Q: The target is a bacterial MerR family transcriptional regulator, and the binder is an antibody Fv.

Target: MTTKRLEQIMMRLPGLNLPERSEYVAWAQLVELTSIEPAQVAELVDLGWITPARTGASEYLFRLRDVYRIHKLMRLVKDLDISFGGGSIIVDLLERIEELEKEIVELRRLV

Starting design: VH: QITLKESGPTLVKPTQTLTLTCTFSGFLSSRSDLAFSWIRQPPGKALEWLASIYADNEKVYNPSLKSRLTVTKDTSKNQVVLTMTNMDPVDTATYYCARLLFGYFSYWGQGTLVTVSS VL: DIQMTQSPSSLSTSVGDRVTITCRASQDIDTGLAWYQQKPGKAPKLLIYDTSTLYSGVASRFSGSGSGTDFTFTISSLQPEDVATYFCQQASSWALTFGQGTKLEIK

Predicted starting complex, target first:
Amino acid sequence: MTTKRLEQIMMRLPGLNLPERSEYVAWAQLVELTSIEPAQVAELVDLGWITPARTGASEYLFRLRDVYRIHKLMRLVKDLDISFGGGSIIVDLLERIEELEKEIVELRRLV
Amino acid sequence: QITLKESGPTLVKPTQTLTLTCTFSGFLSSRSDLAFSWIRQPPGKALEWLASIYADNEKVYNPSLKSRLTVTKDTSKNQVVLTMTNMDPVDTATYYCARLLFGYFSYWGQGTLVTVSS
Amino acid sequence: DIQMTQSPSSLSTSVGDRVTITCRASQDIDTGLAWYQQKPGKAPKLLIYDTSTLYSGVASRFSGSGSGTDFTFTISSLQPEDVATYFCQQASSWALTFGQGTKLEIK
Repeated sequence: MTTKRLEQIMMRLPGLNLPERSEYVAWAQLVELTSIEPAQVAELVDLGWITPARTGASEYLFRLRDVYRIHKLMRLVKDLDISFGGGSIIVDLLERIEELEKEIVELRRLV
Repeated sequence: QITLKESGPTLVKPTQTLTLTCTFSGFLSSRSDLAFSWIRQPPGKALEWLASIYADNEKVYNPSLKSRLTVTKDTSKNQVVLTMTNMDPVDTATYYCARLLFGYFSYWGQGTLVTVSS
Repeated sequence: DIQMTQSPSSLSTSVGDRVTITCRASQDIDTGLAWYQQKPGKAPKLLIYDTSTLYSGVASRFSGSGSGTDFTFTISSLQPEDVATYFCQQASSWALTFGQGTKLEIK
């Protein structure tokens, strides 16, 4: 298996101008994986908390990262008995902390 | 609280170019990776979709008006801008910006009436 | 373009009555239809999307049904504040289109 074959396979990803590092799920899979109600997902999209990729006239894909974010959100709302809005802020802050921790590890490798 | 507000001239002469600005705020993400549309409504008539701009900056235009329309997004100012060239009295309408949700319009600005007259 | 035809064009009825408005698409749009309420001098307000899903904060007396080309909007018991014009809108194609509207009045 050569590097050129891998590049050709990746270039065949159909109809998507996506970063090559992303995994995506369809609408039905998102609902099945998270057990969130479809109207709640639409609310999160509407408010801009998640942003689906559009692949055709009525077809949308959701980043796998957003499936994990929704899972965390649903746990926080249930476990802490807080609003969707409060939970979404906490999830965003946790992601920022994770990003900063990764950056610290990377900077420490350069020393 | 989510808000959208249209601004721009209320009177335009025929052949002039109309520029309208939509300023948005109150979304959970402060990022400007949001989708918006422009829609107009002539007095007493049906709504007509004009243009959409998506999170990835892809732009889609009403085919009958495409040569006259440009939509852009200024992420630093939380603004979406519509430009429409060669205005005519038949373009007199209330112009709305709206939040685009899967092809549906979940939040609307109050609208701005644009009159095209000599 | 997909044409959306509403009927009736206007309707006058009494408080407490059941109201039914229909919308027909010129081609199959599956379930990609929304209903909006517009009061005079105001922007439209989204009531229902994807045929039957109530938008957040919308009263439960509003409902929608249908698929393909034939769609129905229902108010189970008309309230005085429901006086408005109602529009359907398809989201199945790239070129989004609206019905011409149904003006609802109280006798």

Where do they meet?

A: At a target helix bearing A42, V45, D46 and L47, and the adjoining loops and strands around R54 and Y60. Numbering runs sequentially along each chain. All structures and binding outcomes here are computed rather than measured.

Q: Heavy-chain S29, in CDR-H1, grazes target L47 and G48. How does binding shift, if at all, with S29G?

A: Predicted binding shifts upward, and the mutation is kept. Glycine grazes only G48. Heavy-chain D33 now rests on target T51, while heavy-chain R99 loses its salt bridge to target D46. Glycine's flexibility may help the loop settle.

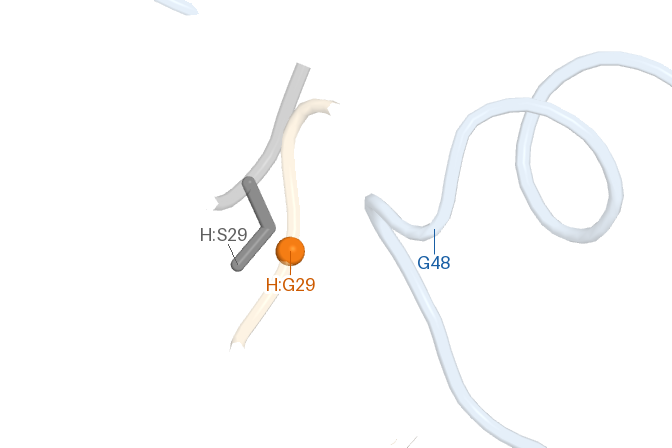
Heavy-chain S29G beside target G48, with the old side chain gray, the new one orange and target residues blue. Each close-up shows one of several predicted models, with close polar atoms joined by dashes; a bond that most other predictions lack is treated as absent in the text.

Q: Heavy-chain Y107, in CDR-H3, lies against target D46. Is Y107E an upgrade over the best design so far?

A: No, it's a large predicted downgrade, with no reliable pose. Glutamate probably sacrifices the ring's packing while bringing negative charge near the aspartate.

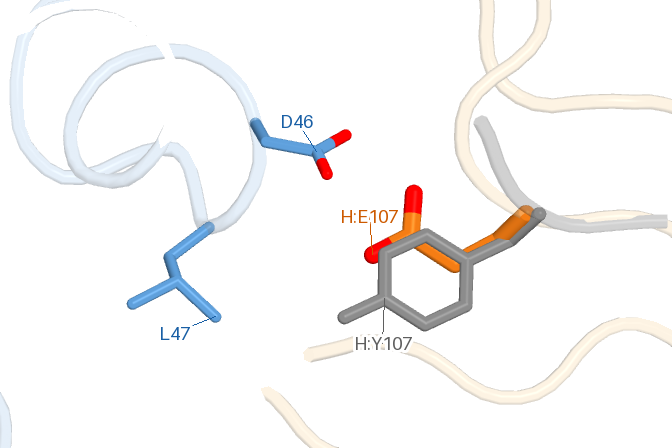
Heavy-chain Y107E laid onto the earlier pose, with target D46 and L47.

Q: Heavy-chain L101, in CDR-H3, contacts target A42, V45 and D46. Does binding rise after L101A?

A: No, predicted binding falls sharply, and no dependable pose emerges. Alanine is presumably too short to cover this partly hydrophobic helix face.

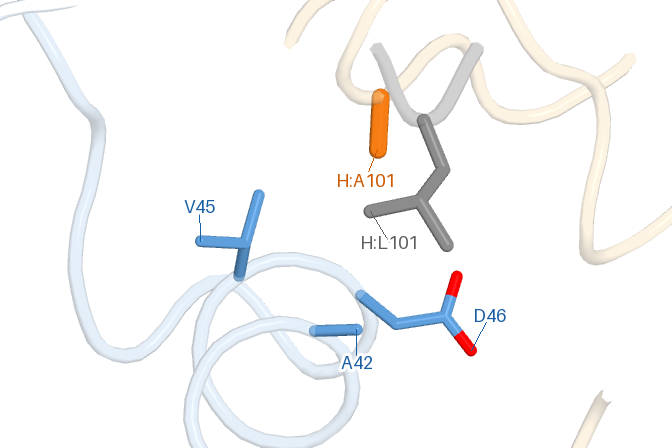
Heavy-chain L101A with target A42, V45 and D46.

Q: Heavy-chain Y54, in CDR-H2, leans on target R54. Would the Y54E variant bind more weakly or more strongly?

A: More strongly, by prediction, so it carries forward. Glutamate keeps the packing and adds a salt bridge to the arginine, the likely source of the gain. Light-chain A91 and S92 also gain backbone hydrogen bonds to target S58, while heavy-chain F102 leaves target A42.

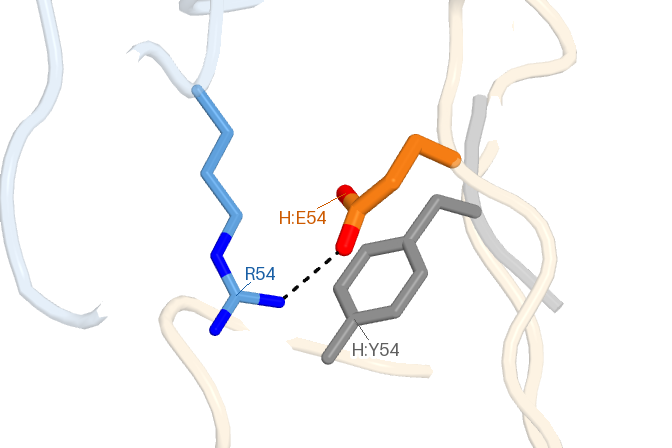
Heavy-chain Y54E with target R54.

Q: Back at heavy-chain Y107, against target D46, how does binding shift with Y107N?

A: It shifts far downward in the model. Asparagine makes no lasting contact, and the pose moves: CDR-H1 gains contacts with target S88 and D92, but heavy-chain E54 loses target R54. Since a neutral replacement also suffers, losing the ring probably matters beyond any charge effect.

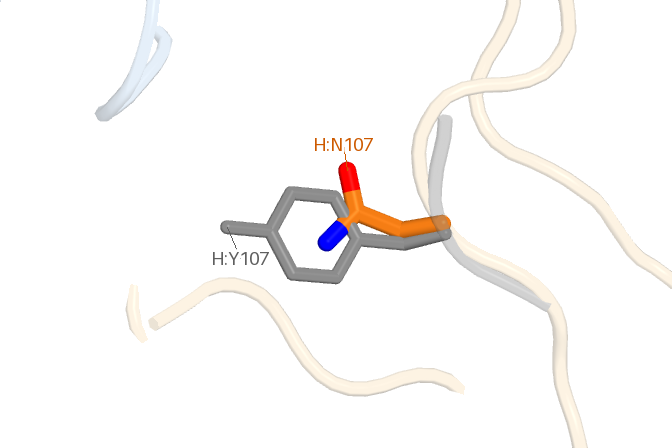
Heavy-chain Y107N, with the earlier binder laid onto the new pose.

Q: Light-chain S93, in CDR-L3, brushes target R54 and A57. Is S93I an upgrade?

A: No, it's a predicted downgrade. Isoleucine finds no stable contact and the pose shifts, costing heavy-chain E54 its packing on target R54, and heavy-chain F102 its contact with target F62. The branched side chain may fit this loop poorly.

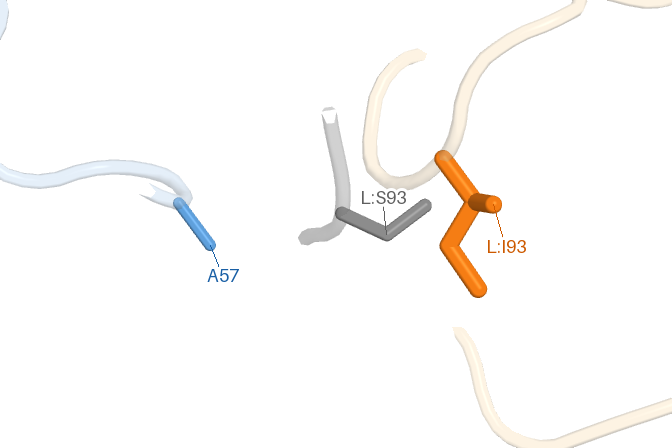
Light-chain S93I with target A57.

Q: Heavy-chain R31, in CDR-H1, forms a salt bridge with target E95 but sits near the like-charged target R65. Does binding rise after R31K?

A: No, predicted binding stays flat, and arginine is retained. Lysine has no consistent contact. Perhaps the lost attraction and repulsion roughly cancel.

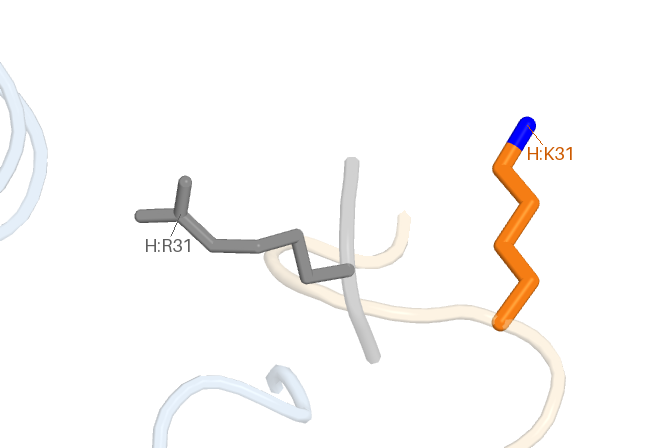
Heavy-chain R31K, with the earlier binder laid onto the new pose.

Q: Heavy-chain R99, in CDR-H3, hydrogen-bonds to the backbone of target V45 and D46 and presses against D46. Would R99L bind more weakly or more strongly?

A: Far more weakly is the expectation, with no trustworthy pose. Leucine's side chain cannot donate those hydrogen bonds, which likely anchor the loop.

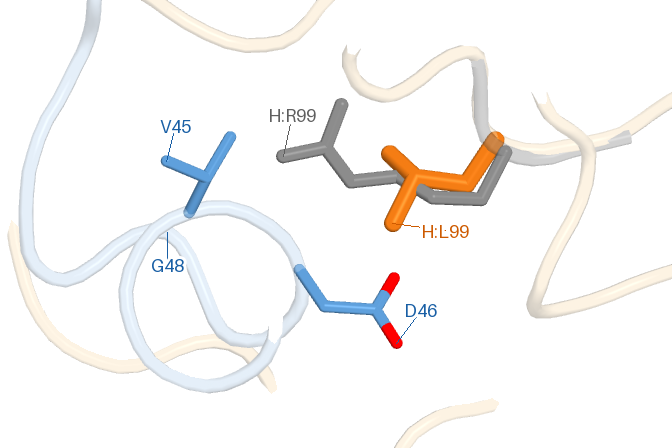
Heavy-chain R99L laid onto the earlier pose, with target V45, D46 and G48.

Q: How does binding shift when heavy-chain R99W replaces that same backbone-binding arginine?

A: Computed binding drops steeply, again without a reliable pose. Tryptophan offers bulk and one donor, but apparently cannot match arginine's reach, charge and multiple donors.

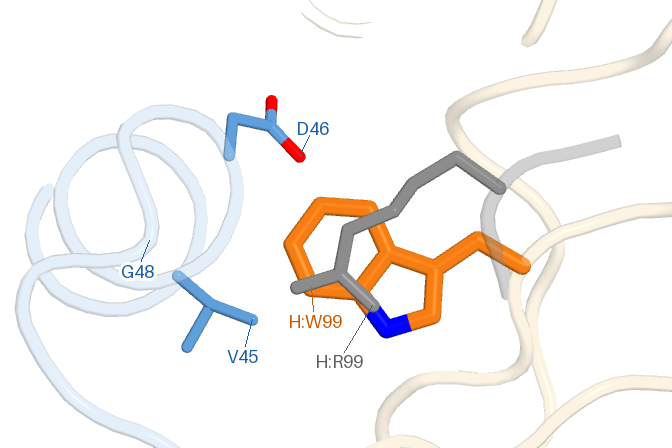
Heavy-chain R99W with target V45, D46 and G48.

Q: Returning to heavy-chain R31, near target E95 and R65, is R31G an upgrade?

A: No, it's a predicted sideways move and isn't kept. Glycine, like lysine, holds no contact, suggesting that this side chain contributes little overall.

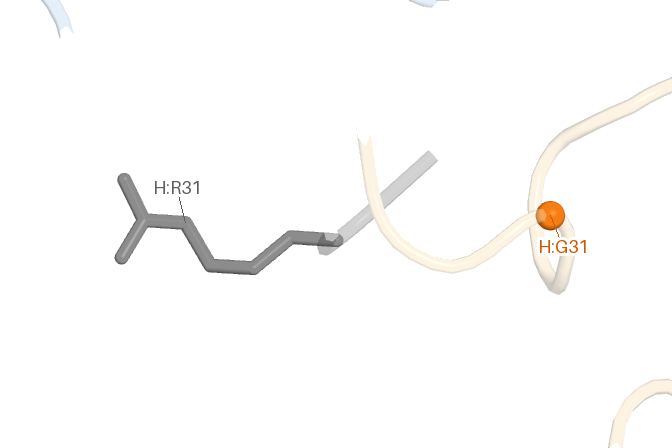
Heavy-chain R31G, with the earlier binder laid onto the new pose.

Q: Heavy-chain D33, in CDR-H1, only skims target T51 in the best design so far. Does binding rise after D33T?

A: No, it stays level in the model, so aspartate remains. Threonine skims T51 too. Heavy-chain F102 gains packing on target A42 while heavy-chain E54 loses packing on target R54, possibly an even trade.

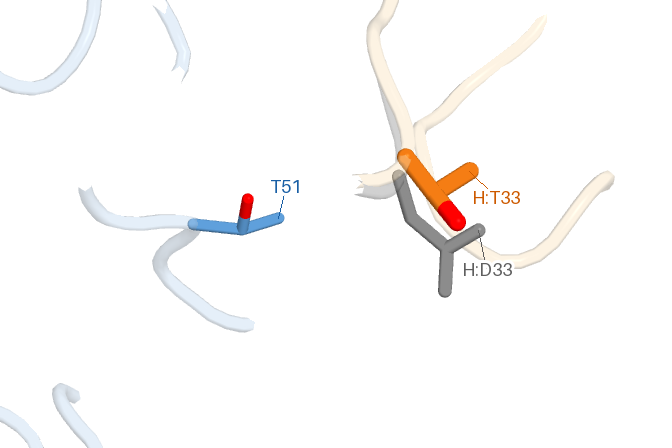
Heavy-chain D33T with target T51.

Q: Heavy-chain G103, in CDR-H3, lightly touches target Y60. Would G103R bind more weakly or more strongly?

A: More weakly, the prediction says. The new arginine sits near target R54, and the two probably repel. Despite some contacts gained elsewhere, heavy-chain F102 loses target V45 and light-chain W94 loses target G56.

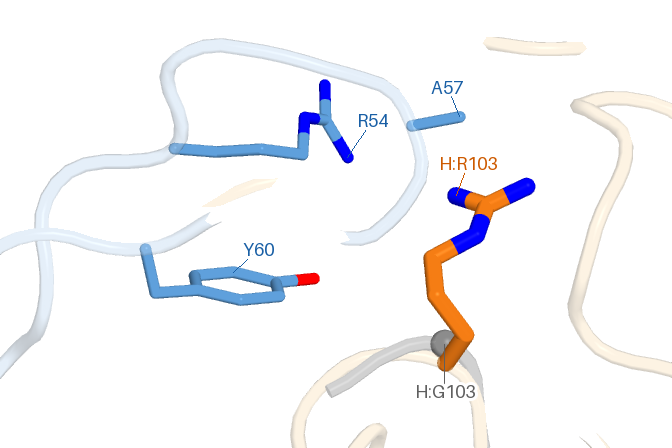
Heavy-chain G103R with target R54, A57 and Y60.

Q: Light-chain Y49, in the framework, rests on target A42. How does binding shift with Y49F?

A: Modelled binding shifts upward, making this the best design so far. Phenylalanine keeps that contact, and heavy-chain I2 and F27 gain packing on target D46, though light-chain A91 and S92 lose their hydrogen bonds to target S58. A ring without the hydroxyl may better suit the nonpolar alanine.

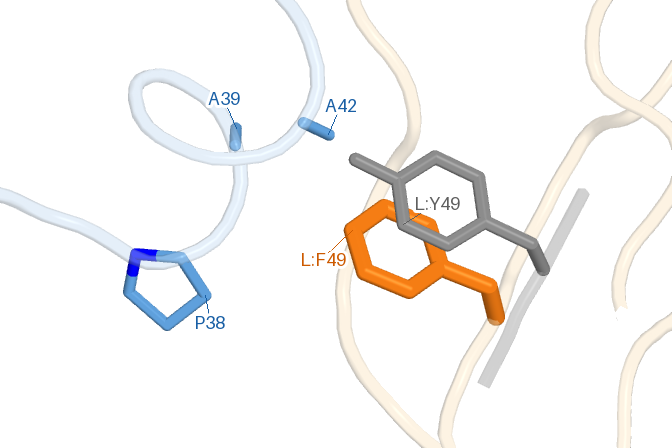
Light-chain Y49F with target P38, A39 and A42.

Q: Light-chain A91, in CDR-L3, just reaches target A57 and S58. Is A91L an upgrade?

A: No, it's a large predicted downgrade. Leucine packs against S58, but light-chain W94 loses target A57, and heavy-chain D33 loses a hydrogen bond to target T51. The extra bulk may crowd the target's loop.

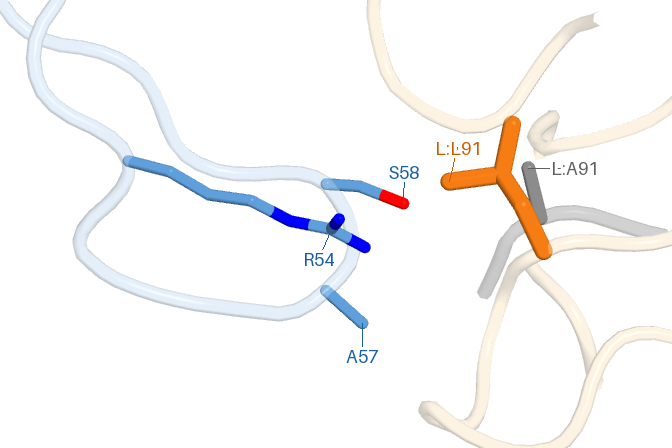
Light-chain A91L with target R54, A57 and S58.

Q: In the best design so far, heavy-chain D33 both packs against and hydrogen-bonds to target T51. Does binding rise after D33E?

A: No, computed binding stays flat, and the mutation is dropped. Glutamate keeps both contacts and adds a salt bridge to target R63. The contacts don't explain why that brings no gain.

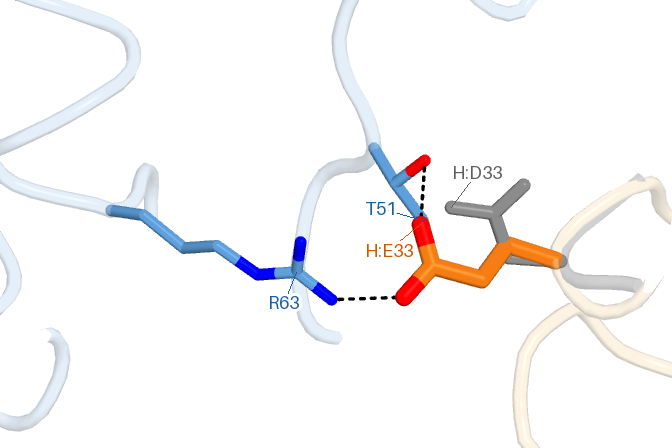
Heavy-chain D33E with target T51 and R63.

Q: Heavy-chain L28, in CDR-H1, lies against target L47 and W49 and shares a backbone hydrogen bond with L47. Would L28Q bind more weakly or more strongly?

A: Probably neither: the predictions are roughly equal, and leucine stays. Glutamine preserves both L47 contacts and exchanges the W49 packing for a hydrogen bond to target S88, which may compensate.

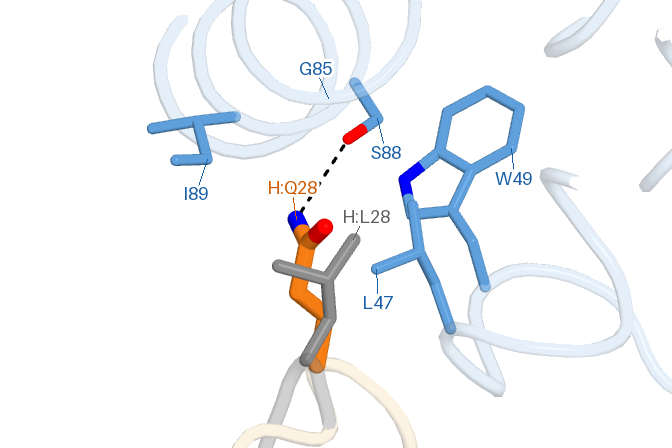
Heavy-chain L28Q with target L47, W49, G85, S88 and I89.

Q: Which design is best overall?

A: The one combining heavy-chain S29G+Y54E with light-chain Y49F. It is predicted to bind far better than the start, with moderate confidence in the modelled interface.

Final design: VH: QITLKESGPTLVKPTQTLTLTCTFSGFLGSRSDLAFSWIRQPPGKALEWLASIEADNEKVYNPSLKSRLTVTKDTSKNQVVLTMTNMDPVDTATYYCARLLFGYFSYWGQGTLVTVSS VL: DIQMTQSPSSLSTSVGDRVTITCRASQDIDTGLAWYQQKPGKAPKLLIFDTSTLYSGVASRFSGSGSGTDFTFTISSLQPEDVATYFCQQASSWALTFGQGTKLEIK

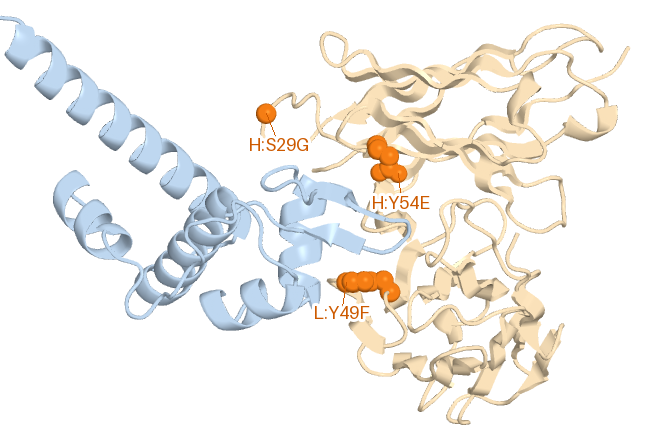
The final complex, with the target pale blue, the binder pale orange and side chains that differ from the start as orange spheres.

Q: What does this target want from a binder?

A: The predictions favor a CDR-H3 grip on the target helix around D46. On the heavy chain, that means arginine at 99 for hydrogen bonds to the target backbone, leucine at 101 for hydrophobic packing and tyrosine's ring at 107. Every replacement tried at these positions fares far worse. Heavy-chain F102 and S106 and light-chain Y55 and W94 also make contacts, though no variant tests them.

Around that core, the predictions favor glutamate at heavy-chain 54 opposite target R54, phenylalanine at light-chain 49 against target A42, and glycine at heavy-chain 29. They disfavor arginine at heavy-chain 103 and bulky hydrophobic residues at light-chain 91 and 93. Heavy-chain 28, 31 and 33 tolerate the mutations tried, but even an added salt bridge or hydrogen bond there brings no predicted gain.